Substitutions in a minibinder against a DUF2255 family protein

The target was a DUF2255 family protein from Flavobacteriaceae.

Target sequence: MNTNEKFPADLYTYMKEHTLMEVKGGTTRPTFLKIWMVEVDGRVFARSWNKSERSWFTEFLRTGVGEIKYGDTIMKVKGKKIAAEDPVNPRISEAYLKKYNQPQNLPYAEGISKPEYFDYTMEFFPDPDNTV

Starting binder sequence: MSKLEQMKKIARELLEFMQKELEEHEKKKGETLAYVSRQEYYQDVIEDLKALLKNDNEESYLEELESIVRDAKKQIKSERFDELYNRFMEVKNQ

Predicted starting complex, target first:
Amino acid sequence: MNTNEKFPADLYTYMKEHTLMEVKGGTTRPTFLKIWMVEVDGRVFARSWNKSERSWFTEFLRTGVGEIKYGDTIMKVKGKKIAAEDPVNPRISEAYLKKYNQPQNLPYAEGISKPEYFDYTMEFFPDPDNTV
Amino acid sequence: MSKLEQMKKIARELLEFMQKELEEHEKKKGETLAYVSRQEYYQDVIEDLKALLKNDNEESYLEELESIVRDAKKQIKSERFDELYNRFMEVKNQ
């Protein structure tokens, strides 16, 4: 099983330099939404804060696909839900706390790091169709 | 007024409500996770309602509108929304 497909280097650079990424879940909604996003050893994740049944997260659950926008670049992505018991979850929490450590963000970084959010975690992968 | 027409009226009023909520929210000009997540919620529901208003199938309209208002009930604290929710429930029970 090969799960080591990486995003372009400029996505990782952008993530280090900016607090917000943009996302669209599924194929039907026209508007990119601002979200927090983190990286762990080349893997890219986001957690859903509002827990709505009508969110970017639930669209990824339903369709398996969406898009990420960073700066002027748009990439098609696949999304896969991380199981709540997956051992990567503590590392994702650590990544949130490290990236979002500014005073105004810290309470939310602490919140999104709690185990209650492990079941609201999406991993993103480059979609092969990006070359089309 | 038919059940479908009543639901469309509720959906249009709900759309106006959500658009106003988004506009007021954006005046706060926040950047925190809580702020952007609330903006995200409003935008997603607005887009879902716009798509719903193009639907003319009564059964699927009822199913989708019910899903929207039940989710919104968990997200929104507002007397105006509660009035819309109650009107929807009355129409559903016809």

All structures and binding outcomes described here were computed, and none was measured in an assay.

1. The starting binder, serving as the first parent, received L33V/D48E, and the predicted outcome was a decline in binding. In helix 2, valine kept leucine's contacts with target W36, W49 and I112 but fell short of Y108. Glutamate at 48 retained the salt bridge to target R54 but lost the one to R29. Either substitution could have been responsible.

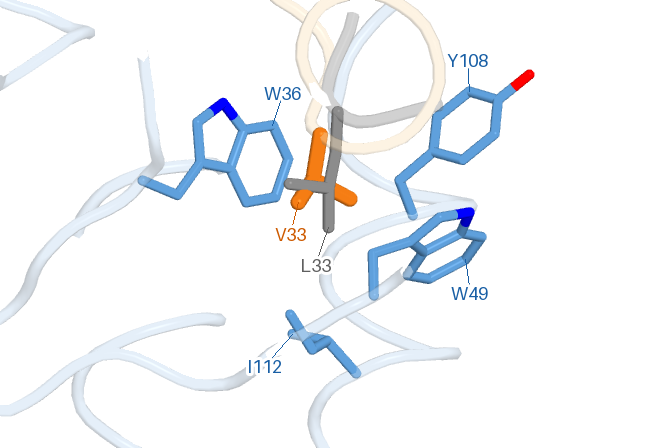
L33V, with the old side chain in gray, the new one in orange, and target W36, W49, Y108 and I112 in blue. The close-ups each come from a single predicted structure, whose polar contacts are dashed; only those that persist from model to model count as bonds in the text.

2. The predicted binding outcome for S67E, compared with the parent, was a large loss. In helix 3, serine's hydrogen bond to target R54 became a salt bridge, while binder D71 lost contacts with target R54 and the E53 backbone. The longer side chain may have disturbed its neighbors more than the charge pair could repay.

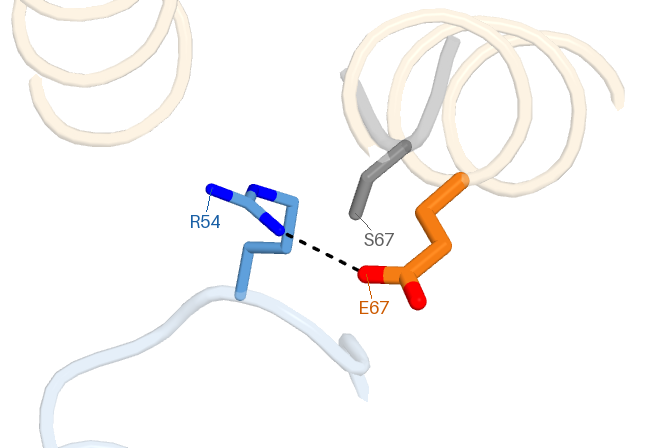
S67E beside target R54.

3. Swapped into the parent, E31P/D71Q severely impaired predicted binding. The binder's loop residue E31 had only grazed target W36 and N105, whereas D71 had hydrogen-bonded to target S52 and the E53 backbone. The design could not be placed reliably on the target, leaving no new contacts to interpret.

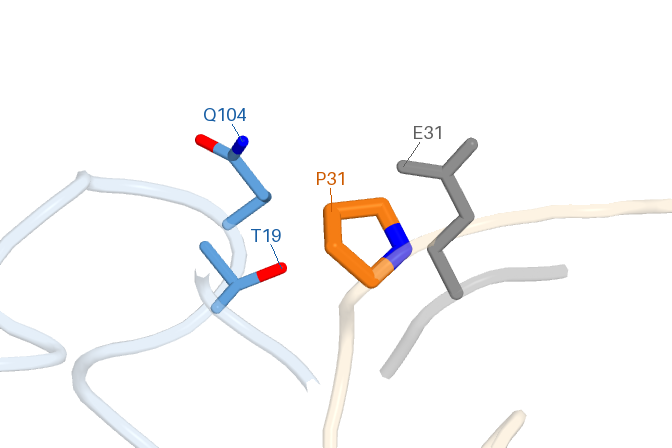
E31P with target T19 and Q104.

4. The substitutions D44P/E47V were made in helix 2, and predicted binding improved. Position 44 traded its salt bridge with target R29 for a backbone hydrogen bond to that residue and contact with target L33. Valine at 47 stayed against target P30 but gave up glutamate's hydrogen bonds to target T31. Those polar contacts were apparently dispensable, though neither substitution could be credited alone. This design became the parent.

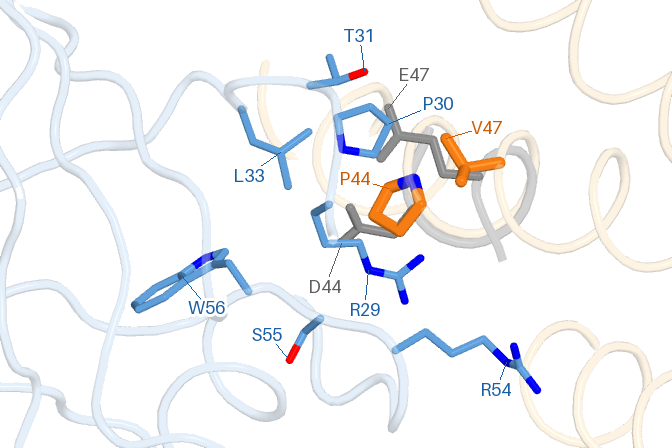
D44P/E47V among target R29, P30, T31, L33 and R54.

5. For Y35E/D71Y, set against the new parent, the computed result was a loss of binding. Neither residue at binder position 35 touched the target consistently. Tyrosine at 71 kept the hydrogen bond to target S52 and leaned on R54, but lost the bond to the E53 backbone. The effects of the two substitutions were not separated.

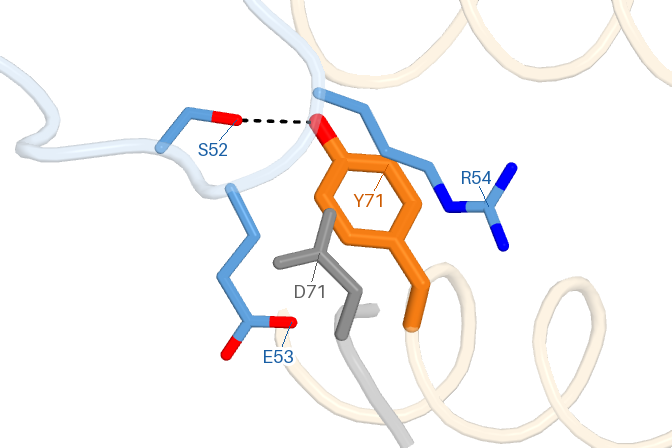
D71Y beside target S52, E53 and R54.

6. Introduced into the parent, E64D sharply weakened modelled binding. This helix 3 glutamate had formed a salt bridge with target R54, which aspartate scarcely reached. With the charge unchanged and the side chain one carbon shorter, reach was the likely problem.

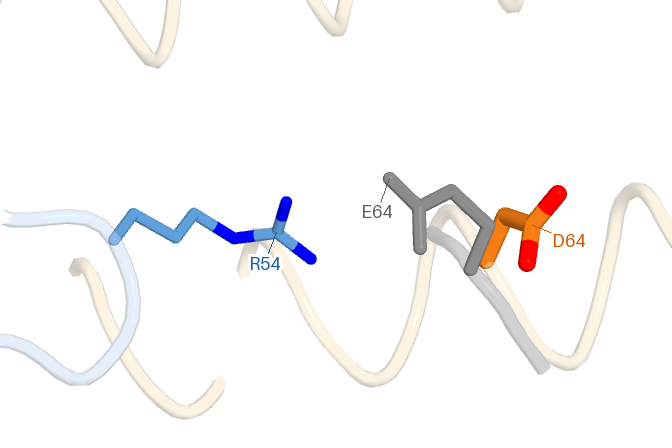
E64D beside target R54.

7. Helix 3 received I68W, and the outcome was a steep decline in predicted binding. Isoleucine had rested against target R54, and the tryptophan design yielded no dependable bound arrangement. The large ring may have crowded the site around that arginine.

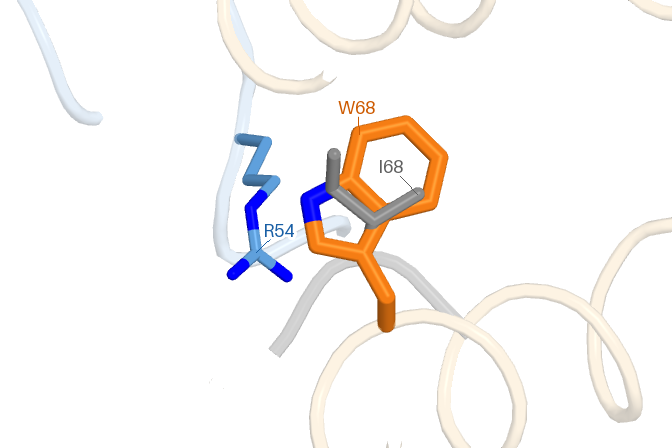
I68W with target R54.

8. The expected effect of E31S on binding, relative to the parent, was a loss. In this parent, the loop glutamate hydrogen-bonded to target T19, lay against T19 and L20, and bonded through its backbone to target W36. Serine only brushed the surface, probably being too short to anchor the loop.

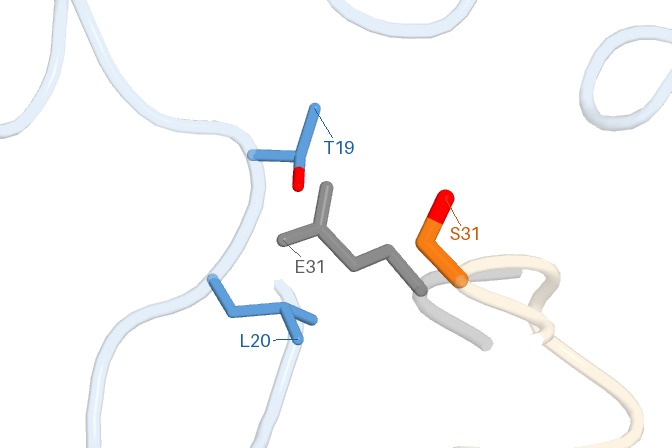
E31S near target T19 and L20.

9. Placed in the parent, E40A greatly boosted predicted binding. This helix 2 glutamate had touched and hydrogen-bonded to target W56, whereas alanine sat against target L33. Enclosing a charged group at an interface strips away its water, so a small nonpolar residue may have spared a cost that the hydrogen bond did not cover. The design became the parent.

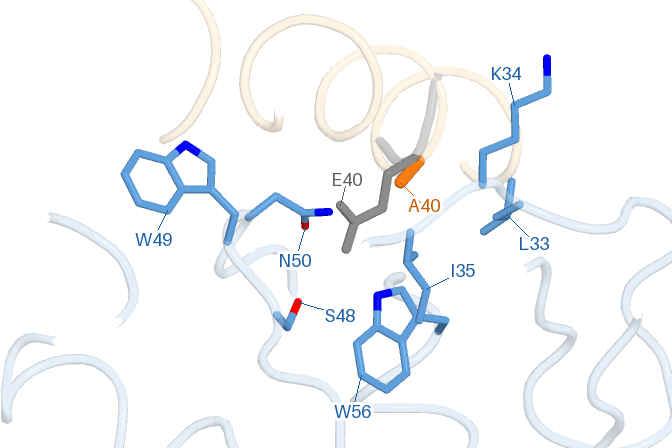
E40A among target L33, K34, I35, W49, N50 and W56.

10. The substitution A40F followed, and computed binding fell steeply. Where alanine had met target L33, phenylalanine lay against target W36, W49 and Y108. The binder shifted, and its E31 lost hold of target T19 and L20. The ring seemingly could not fit where the methyl group had, and the new aromatic contacts did not compensate.

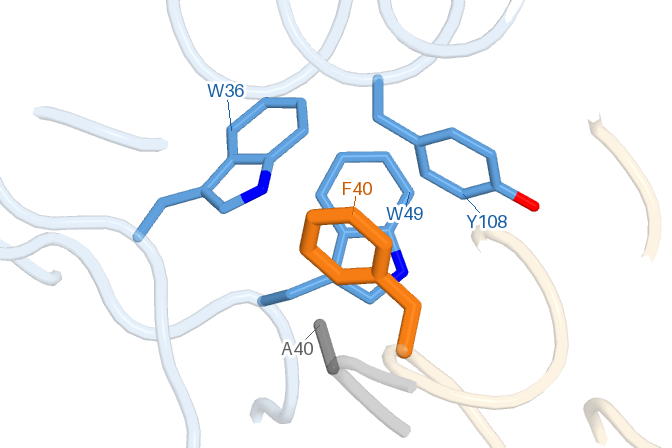
A40F with target W36, W49 and Y108, the old binder superimposed on the new pose.

11. With the parent as reference, V36L gave a loss in predicted binding. Both side chains at this helix 2 position touched target L20 and K34, but with leucine, binder E31 lost its hydrogen bonds to target T19 and W36. The extra length may have displaced the nearby loop.

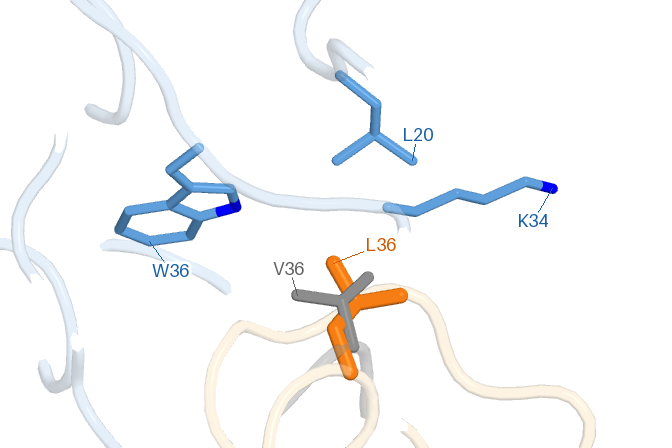
V36L beside target L20, K34 and W36.

12. Built into the parent, V36A/D71R strongly impaired modelled binding. Alanine trimmed the side chain that had met target L20 and K34, while arginine reversed the charge of a residue hydrogen-bonded to target S52 and E53. No trustworthy complex emerged, and neither substitution could be singled out.

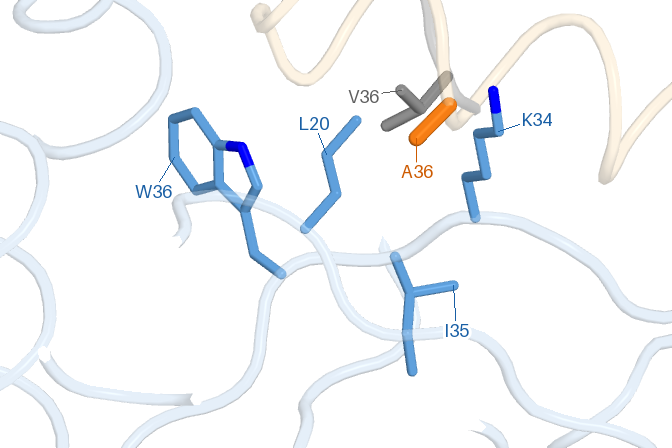
V36A with target L20, K34, I35 and W36.

13. The substitution D48E was made alone, and the outcome was a large decline in predicted binding. As in design 1, glutamate paired with target R54 but no longer with R29. Binder P44 also lost its backbone hydrogen bond to target R29. The shorter aspartate appeared to hold its charge where both arginines could share it.

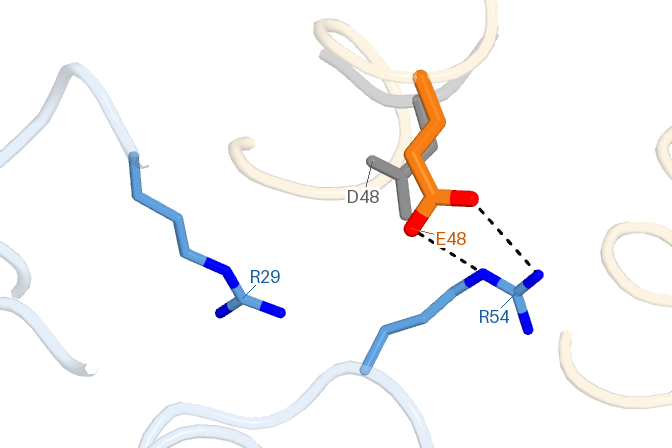
D48E with target R29 and R54.

14. The computed binding outcome for E31Y/Q39N, against the parent, was a heavy loss. Tyrosine preserved the loop's backbone bond to target W36 but lost the hydrogen bond to T19 and contact with L20. In helix 2, the shorter asparagine lost glutamine's bond to the target K34 backbone. Both could have contributed.

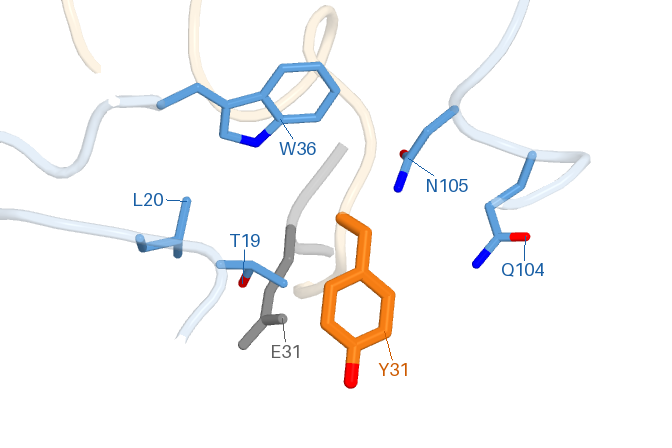
E31Y near target T19, L20, W36, Q104 and N105.

15. Swapped into the parent, E64R greatly reduced predicted binding. The salt bridge to target R54 disappeared, and the new arginine made little contact, plausibly because like charges repel. Together with E64D, this suggested that the position needed both negative charge and length.

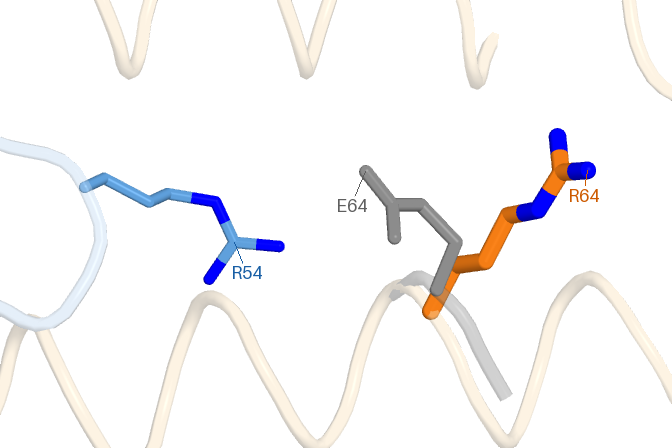
E64R beside target R54.

16. Helix 2 received P44T, and the predicted outcome was an improvement in binding. Threonine kept the backbone hydrogen bond to target R29 and touched target R54 instead of L33. Binder S37 and Q75 gained hydrogen bonds to target N50. Proline tends to distort helices, so replacing it may have let this one settle more favorably. The design became the parent.

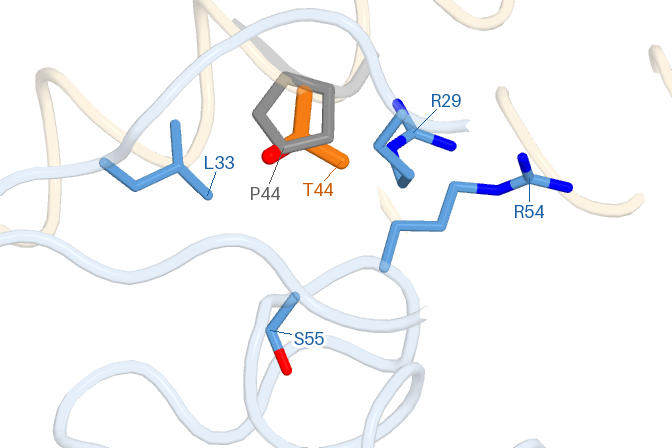
P44T among target R29, L33, R54 and S55.

17. For I68Y, compared with this parent, the modelled result was a loss of binding. Tyrosine still lay against target R54, but binder E64 lost its salt bridge to that arginine. As with tryptophan, an aromatic ring seemed too bulky here.

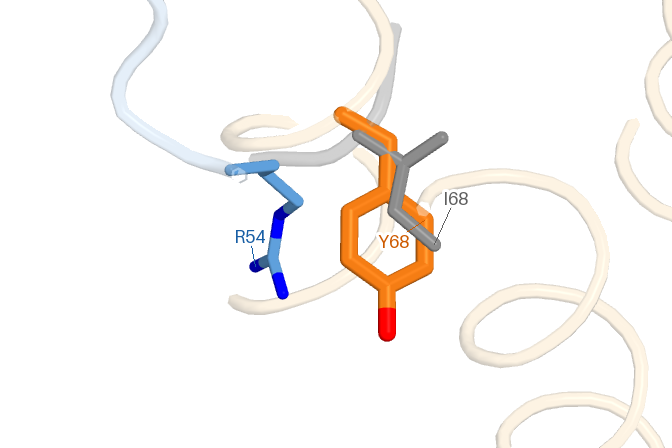
I68Y beside target R54.

18. Introduced together, E31F/S37H severely weakened predicted binding. Phenylalanine left target T19 and L20 for Q104, although the backbone bond to target W36 survived. Histidine in helix 2 stayed against target W49 but lacked serine's backbone bond to N50, and binder D71 lost contacts with target S52 and E53. The share of each substitution remained unknown.

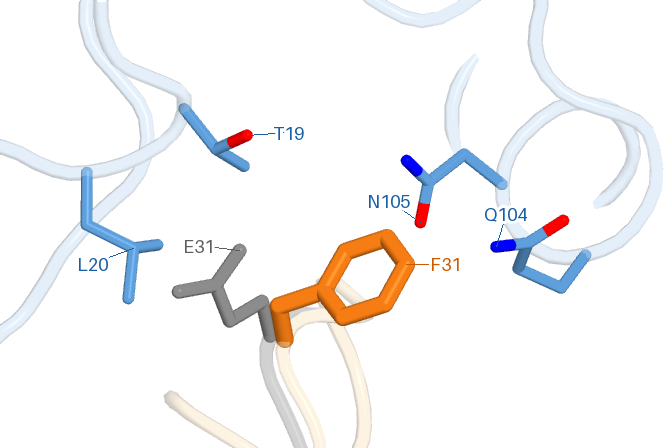
E31F near target T19, L20, Q104 and N105.

19. The substitution V47W was made in helix 2, and predicted binding was essentially unchanged. Tryptophan touched target R29 and P30 as valine had, suggesting room for bulk but little reward for it. The parent was retained.

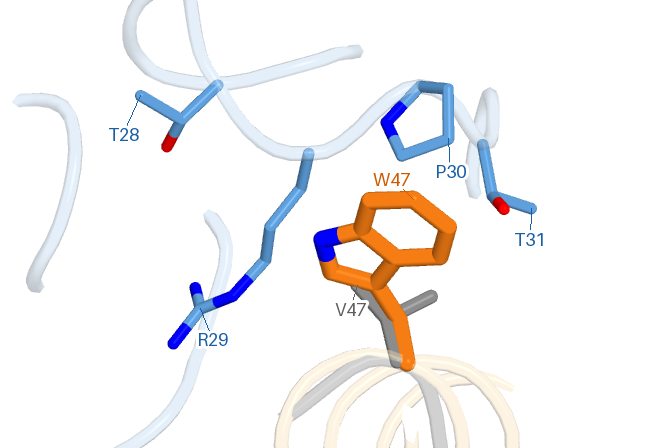
V47W beside target T28, R29, P30 and T31.

The best overall was design 16, which carried E40A/D44T/E47V relative to the start and was predicted to bind far better.

Final binder sequence: MSKLEQMKKIARELLEFMQKELEEHEKKKGETLAYVSRQAYYQTVIVDLKALLKNDNEESYLEELESIVRDAKKQIKSERFDELYNRFMEVKNQ

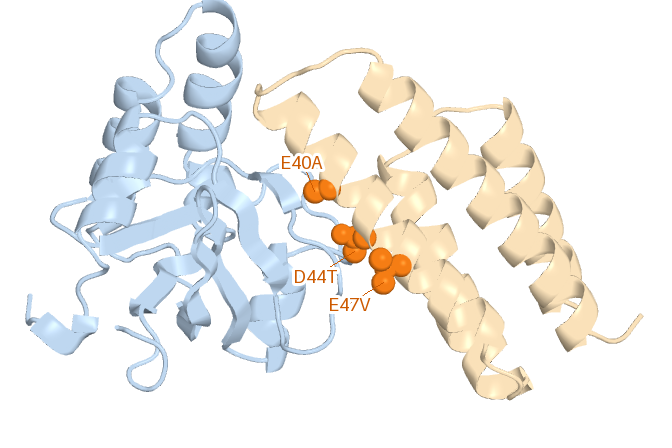
The final complex, with the target in pale blue, the binder in pale orange and side chains that differ from the start as orange spheres.

The predictions favored a binder that surrounded target R54 with closely fitted side chains: aspartate at 48, which also paired with target R29, glutamate at 64, serine at 67 and isoleucine at 68. Nearby, binder D71 hydrogen-bonded to target S52 and E53. On the more hydrophobic side, binder L33 met target W36, W49, Y108 and I112, binder V36 met target L20 and K34, and glutamate at 31 tied the loop to target T19. Support for binder L33 and D71 was less direct, since neither was changed alone.

Along helix 2, the predictions preferred a small nonpolar residue at 40 and threonine over proline at 44, while 47 accepted valine or tryptophan. They argued against glutamate or phenylalanine at 40, aromatic rings at 68, extra length at 36, 48 or 67, serine at 31, and a shorter or positive side chain at 64. Around target R54, even substitutions that preserved charge were predicted to be costly when they changed its reach.